A binder for this site has to cover greasy side chains while satisfying the polar groups among them. The target, a bacterial DNA mismatch repair protein MutS-like N-terminal domain-containing protein, presents a helix, strands and loops that mix aliphatic and aromatic surface with exposed backbone, glutamines and basic residues. The binder is a nanobody (VHH).

Target sequence: MIAKKLINRYKELKQQVPDCILVMQVGIFMQVMNDDAHTIAELTGLQLQMGGDVNQPVVVGGFPHSGLNKYVGLLVREGHSVAVALQDEQKERHIREIIRVEIQKL

Starting nanobody: QVQLVESGGGLVQAGGSLRLSCVVSGSVSWDVEFGWYRQAPGKQRELVAAISWFGMIYYVDSVKGRFTISKDNAKKTVYLQMNSLKPEDTADYFCNLENVVNPSLDVWGQGTQVTVSS

Numbering is sequential along each chain, with no antibody scheme applied. All structures and effects described here are model predictions, plausible but not verified by measurement.

In the starting design, which serves as the first lead, CDR1 meets target Ile2 and the Gly27–Phe29 stretch. CDR2 covers target Ile28, Phe29 and the neighbouring strands and helix, while CDR3 reaches Leu6, Val26, Lys91 and Arg93.

The first candidate pairs p.Glu98Arg with p.Asn99Ile in CDR3, and predicted affinity is essentially unchanged. The salt bridge and backbone hydrogen bond these positions made with target Lys91 disappear, and the new side chains only graze the target. Fresh contacts from binder Val101 and Asn102 to target Lys5 may compensate. Neither mutation is kept.

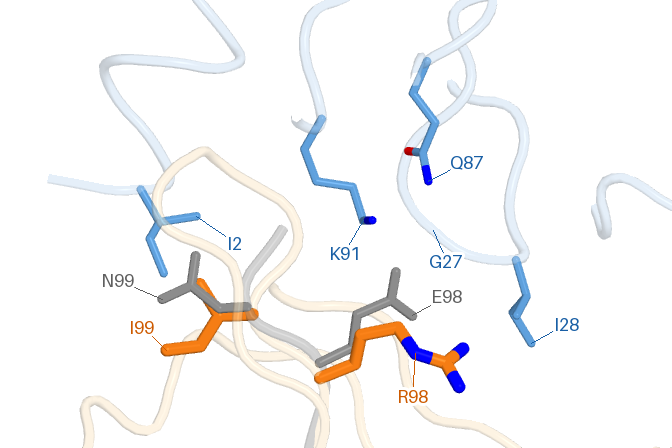
Close-up of p.Glu98Arg and p.Asn99Ile with target Ile2, Ile28 and Lys91, showing old side chains in gray, new ones in orange and target residues in blue. These views use one predicted model apiece and draw its polar contacts as dashes; only those that persist from model to model count as bonds in the text.

With p.Ser52Asn in CDR2, predicted affinity rises. Both side chains rest against target Phe29; nearby, binder Phe54 gains target Gly51 and Trp53 loses Ala3. The slightly larger amide may fill the space better, though the contacts offer no clear explanation. This candidate becomes the current lead.

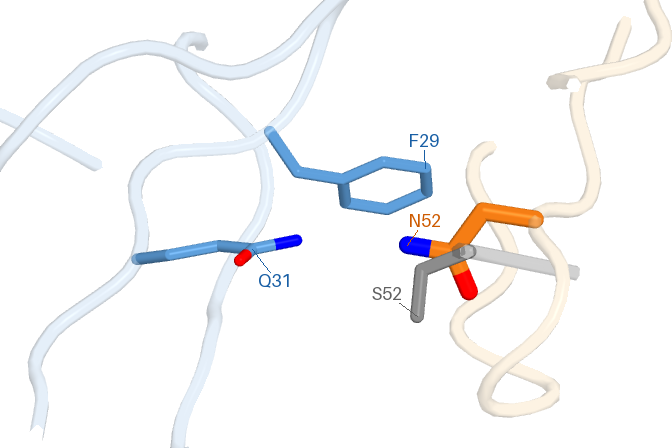
Close-up of p.Ser52Asn with target Phe29 and Gln31.

Adding p.Asp31Glu in CDR1 gives a candidate that outperforms the current lead in silico. Aspartate only brushed target Ala3, whereas glutamate lies against Ile2 and Ala3 and hydrogen-bonds to the Ile2 backbone. The extra methylene probably brings the carboxylate within reach of the start of the helix, where free backbone NH groups welcome an acid. The mutation is carried forward.

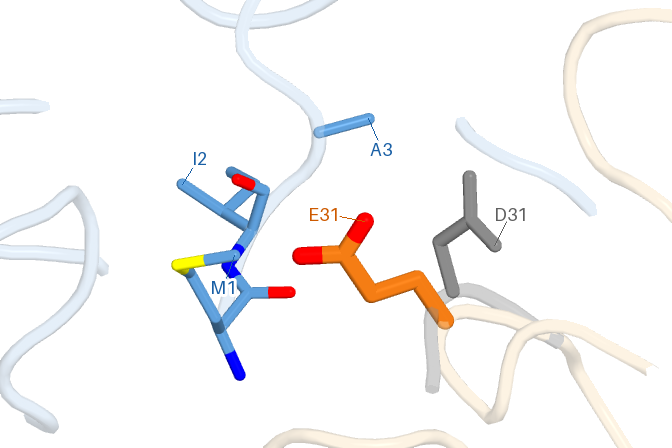
Close-up of p.Asp31Glu with target Met1, Ile2 and Ala3.

The predicted effect of p.Asn52Phe is strongly negative. The ring keeps the contact with target Phe29 and adds Val26, while binder Met56 loses target Gly61. A hydrophobic side chain might seem suited to these neighbours, but this one is probably too bulky for the space. Asn52 stays.

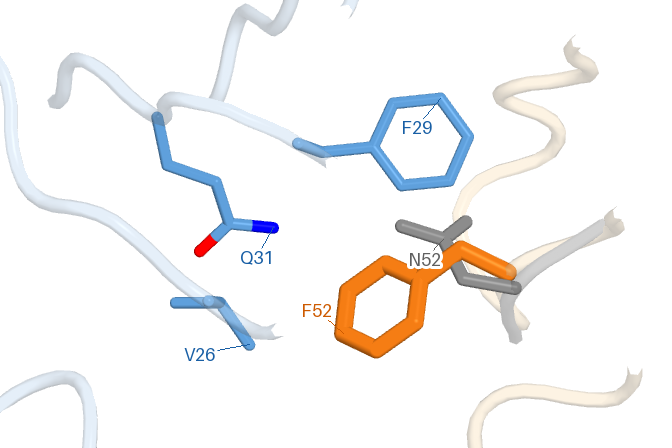
Close-up of p.Asn52Phe with target Val26, Phe29 and Gln31.

Also in CDR2, p.Ala50Trp makes predicted affinity fall sharply. Tryptophan touches target Ile28 just as alanine did, but binder Glu33 loses its hydrogen bond to the Ile28 backbone and its contacts with Gly27 and Phe29. The indole appears to crowd Glu33 off this loop, a cost that gains at binder Trp53 and Val100 do not offset. Alanine is retained.

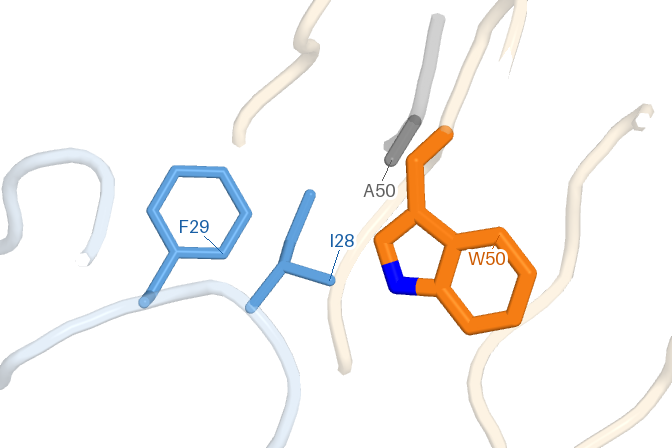
Close-up of p.Ala50Trp with target Ile28 and Phe29.

The CDR3 candidate p.Val100Tyr performs on a par with the current lead in silico. Tyrosine keeps valine's contact with target Val26 and its backbone hydrogen bond to Arg93, and spreads onto Ile2, Leu6 and Gly27. Binder Trp53 and Val101 both lose target Leu6, so the ring may largely be taking over surface already covered. It is not adopted.

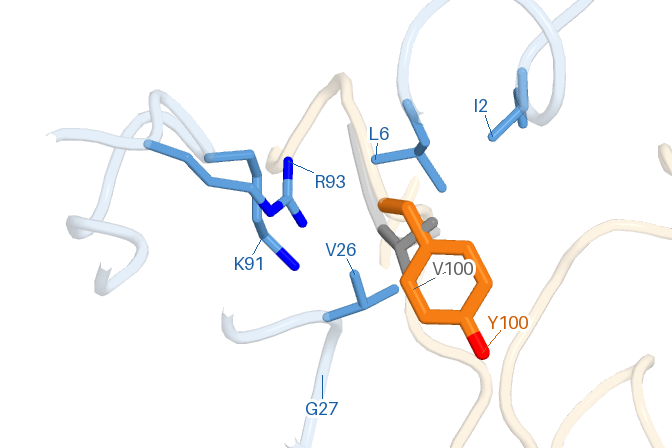
Close-up of p.Val100Tyr with target Ile2, Leu6, Val26, Gly27 and Arg93.

Combining p.Glu33Gly in CDR1 with p.Asn102Asp in CDR3 has a negative predicted effect. Glutamate lay against target Gly27 and Phe29 and hydrogen-bonded to the Ile28 backbone; glycine makes no lasting contact. Position 102 only skims target Lys91 before and after. Losing the glutamate is the likelier cause, although the pair does not isolate it, and both are dropped.

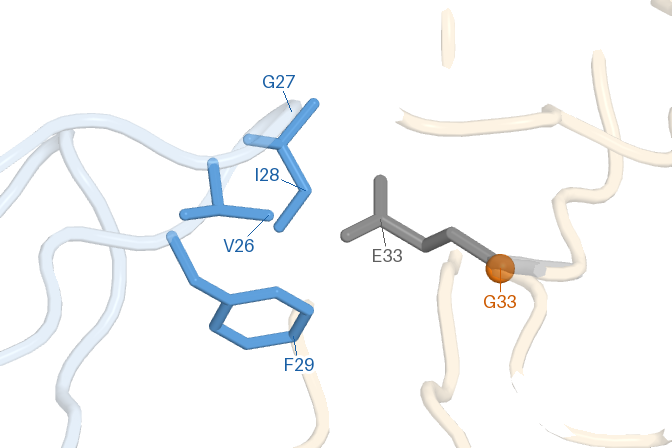
Close-up of p.Glu33Gly with target Val26, Gly27, Ile28 and Phe29.

The candidate carrying p.Asn52Tyr underperforms in silico by a wide margin. Tyrosine extends from target Phe29 to Val26 and Gln31, hydrogen-bonding to the latter. Meanwhile, binder Glu31 loses its hold on target Ile2, and Glu33 loses Gly27. As with phenylalanine, the ring seems to win local contacts by disturbing the surrounding fit. Asn52 again stays.

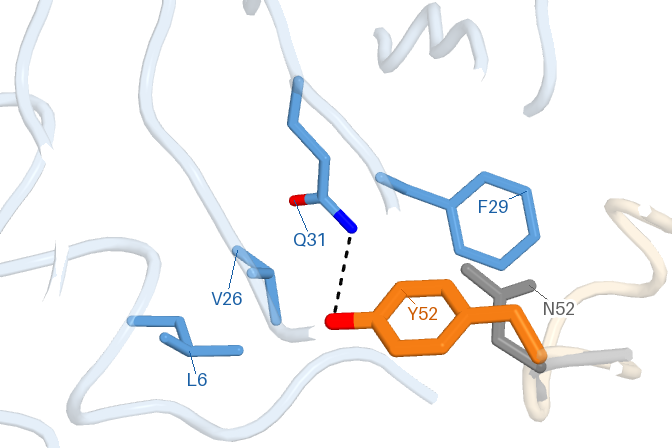
Close-up of p.Asn52Tyr with target Leu6, Val26, Phe29 and Gln31.

When p.Phe54Leu in CDR2 accompanies p.Val100Leu in CDR3, predicted affinity rises. Leu54 keeps target Val60 but gives up phenylalanine's contacts with Gln31, Gln49 and Gly51. Leu100 adds target Leu6 while preserving the Val26 contact and the backbone bond to Arg93, and binder Trp53 gains Ala3 and Val26. Better packing of this aliphatic patch is a plausible reason, but neither mutation can be credited alone. Both enter the current lead.

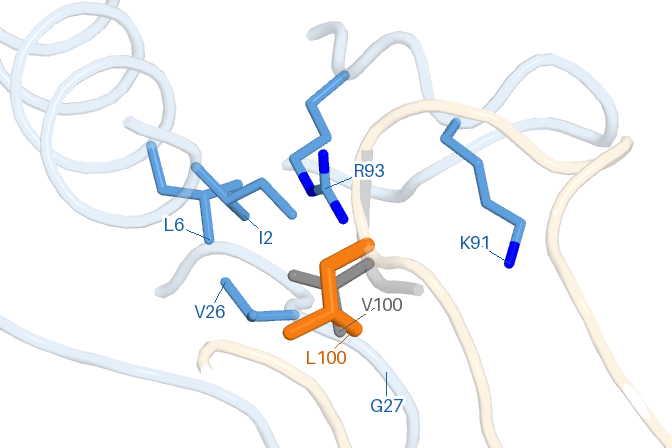
Close-up of p.Val100Leu with target Ile2, Leu6, Val26 and Arg93.

Predicted affinity falls steeply with p.Asn99Pro and p.Pro103Leu together in CDR3. Position 99 loses its backbone hydrogen bond to target Lys91, and Leu103 keeps Gln90 but lacks proline's contact with Lys91. The same bond was lost without net cost in the candidate containing Ile99, so moving a rigid proline within the loop, and perhaps altering its shape, may matter more. Neither mutation is kept.

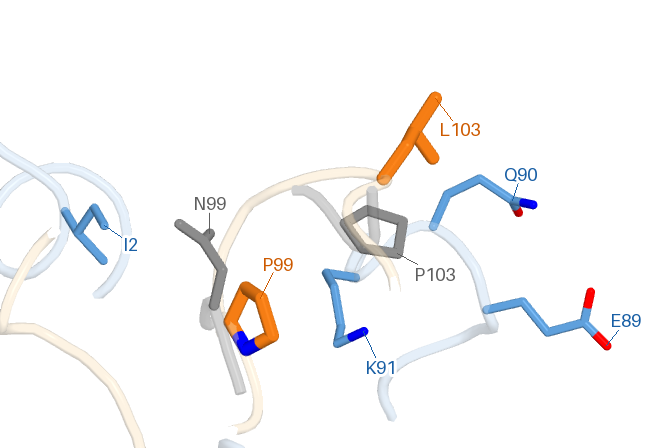
Close-up of p.Asn99Pro and p.Pro103Leu with target Glu89, Gln90 and Lys91.

For p.Tyr58Phe in CDR2, the predicted effect is neutral. Either ring sits against target Ile28, Phe29 and Pro64, which suggests that the hydroxyl contributes little. The current lead keeps tyrosine.

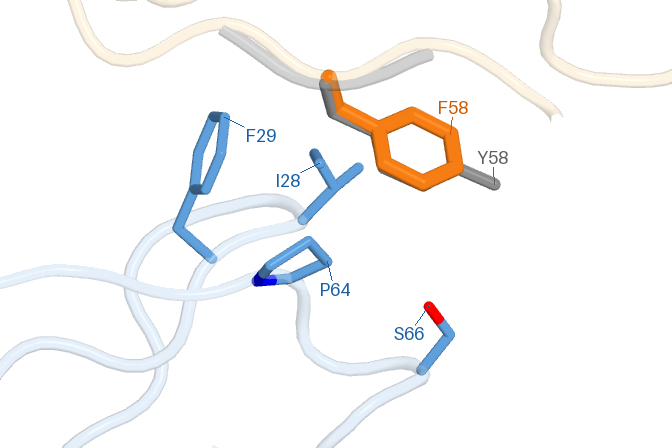
Close-up of p.Tyr58Phe with target Ile28, Phe29 and Pro64.

In CDR3, p.Glu98Tyr underperforms in silico. Tyrosine preserves glutamate's hydrogen bond to target Gln87 and its contact with Lys91, and adds Gly27, but it cannot form the Lys91 salt bridge. That loss may contribute, though the candidate containing Arg98 also lacked the bridge and held level, so charge is unlikely to be the whole explanation. Glu98 remains.

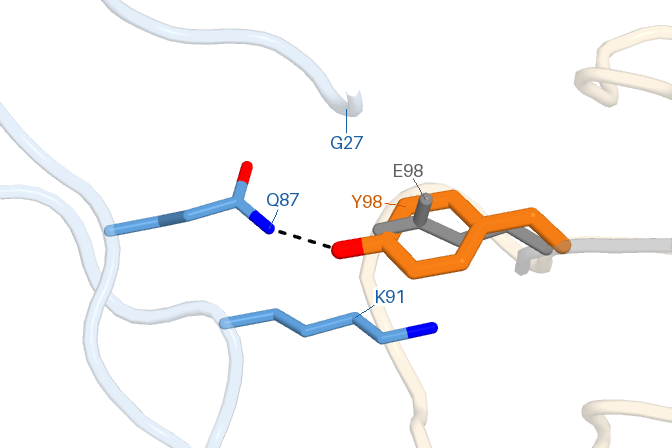
Close-up of p.Glu98Tyr with target Gly27, Gln87 and Lys91.

Shortening a CDR1 acid through p.Glu33Asp has a large negative predicted effect. Aspartate still touches target Ile28 and hydrogen-bonds to its backbone, but no longer covers Gly27 or Phe29. Binder Glu31, Met56 and Tyr58 also lose contacts. Making the same bond with a shorter side chain may pull the interface out of position, a constraint glycine would not impose. Glutamate is retained.

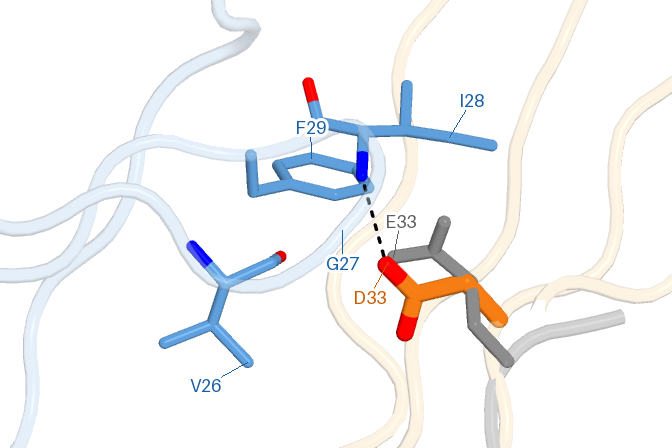
Close-up of p.Glu33Asp with target Gly27, Ile28 and Phe29.

Predicted affinity holds steady with p.Ile57Met in CDR2. Both side chains make only glancing contact with target Phe29, as expected of a position that contributes little to the interface. The current lead is unchanged.

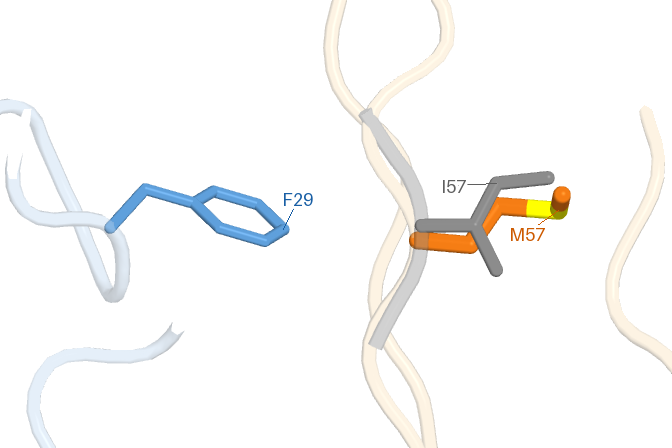
Close-up of p.Ile57Met with target Phe29.

The CDR3 pair p.Leu100Ile and p.Asn102Arg underperforms the current lead in silico. Isoleucine keeps leucine's contacts with target Leu6, Val26 and Arg93 and adds Ile2, while binder Trp53 loses Ala3. Arginine, like asparagine, hardly meets target Lys91. Altered branching or a positive charge near that lysine could be responsible, but the contacts do not settle it. Both are dropped.

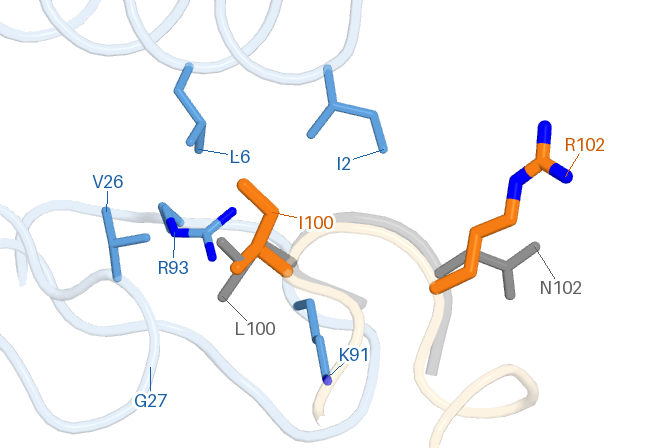
Close-up of p.Leu100Ile and p.Asn102Arg with target Ile2, Leu6, Val26, Lys91 and Arg93.

With p.Tyr58Asn, the predicted effect is negligible. The smaller amide still reaches target Ile28, Phe29 and Pro64, so an aromatic ring appears unnecessary at this CDR2 position. The mutation is not taken up.

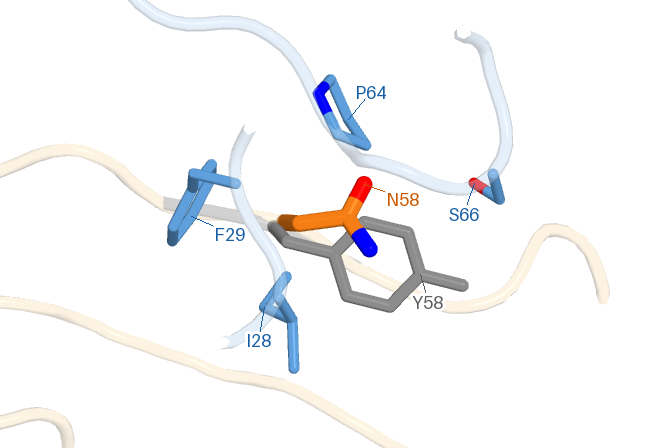
Close-up of p.Tyr58Asn with target Ile28, Phe29 and Pro64.

The candidate with p.Tyr58Ser matches the current lead in silico. Serine gives up target Ile28 but keeps Phe29 and Pro64. Other binder residues already cover Ile28, which may explain the tolerance. Tyr58 stays.

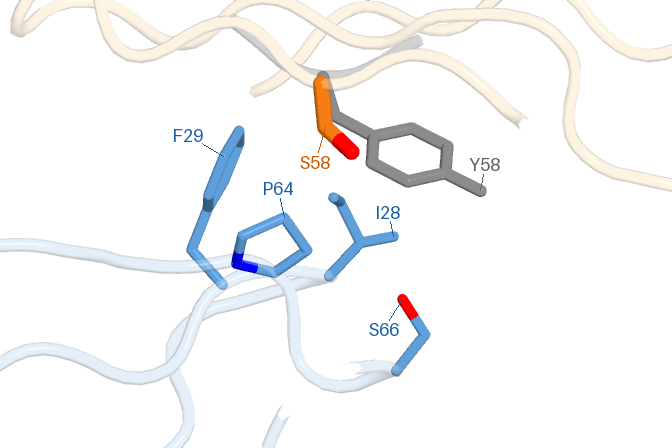
Close-up of p.Tyr58Ser with target Ile28, Phe29 and Pro64.

The best design overall carries p.Asp31Glu, p.Ser52Asn, p.Phe54Leu and p.Val100Leu. It far outperforms the starting nanobody in silico, and its interface is modelled with confidence.

Final nanobody: QVQLVESGGGLVQAGGSLRLSCVVSGSVSWEVEFGWYRQAPGKQRELVAAINWLGMIYYVDSVKGRFTISKDNAKKTVYLQMNSLKPEDTADYFCNLENLVNPSLDVWGQGTQVTVSS

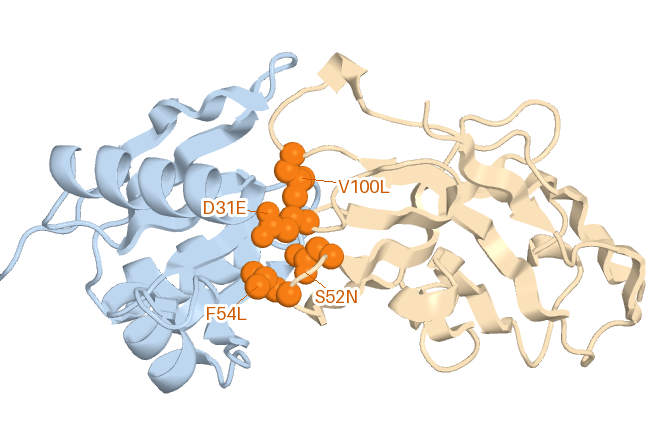
The whole final complex, with the target in pale blue, the binder in pale orange and side chains that differ from the start as orange spheres.

The predictions favor a binder that meets this target's exposed backbone with acids of the right length: Glu31 at the start of the helix, on target Ile2 and Ala3, and Glu33 along Gly27–Phe29. Aspartate does worse in both places. Beside target Ile28 and Phe29, they favor compact side chains, with alanine at binder position 50 and asparagine at 52.

Hydrophobic coverage in the model comes from binder Trp53 and Leu100 on target Leu6 and Val26, Leu54 on Val60, Met56 on Phe29 and the adjoining strands, and framework Leu47 on Ile28. The leucines at 54 and 100 are supported only as a pair. Around target Lys91, the favored arrangement keeps binder Glu98 and Asp106 as salt-bridge partners, with Asn99 and Pro103 alongside and the backbone of position 100 bonded to target Arg93. Binder positions 57 and 58 accept every replacement tried.

The predictions argue against aromatic bulk at binder positions 50 and 52, shortening Glu33, tyrosine at 98, and introducing proline at 99 while removing it from 103. At this site, a side chain that touches more of the target often brings no predicted gain, especially when its neighbours lose their own contacts.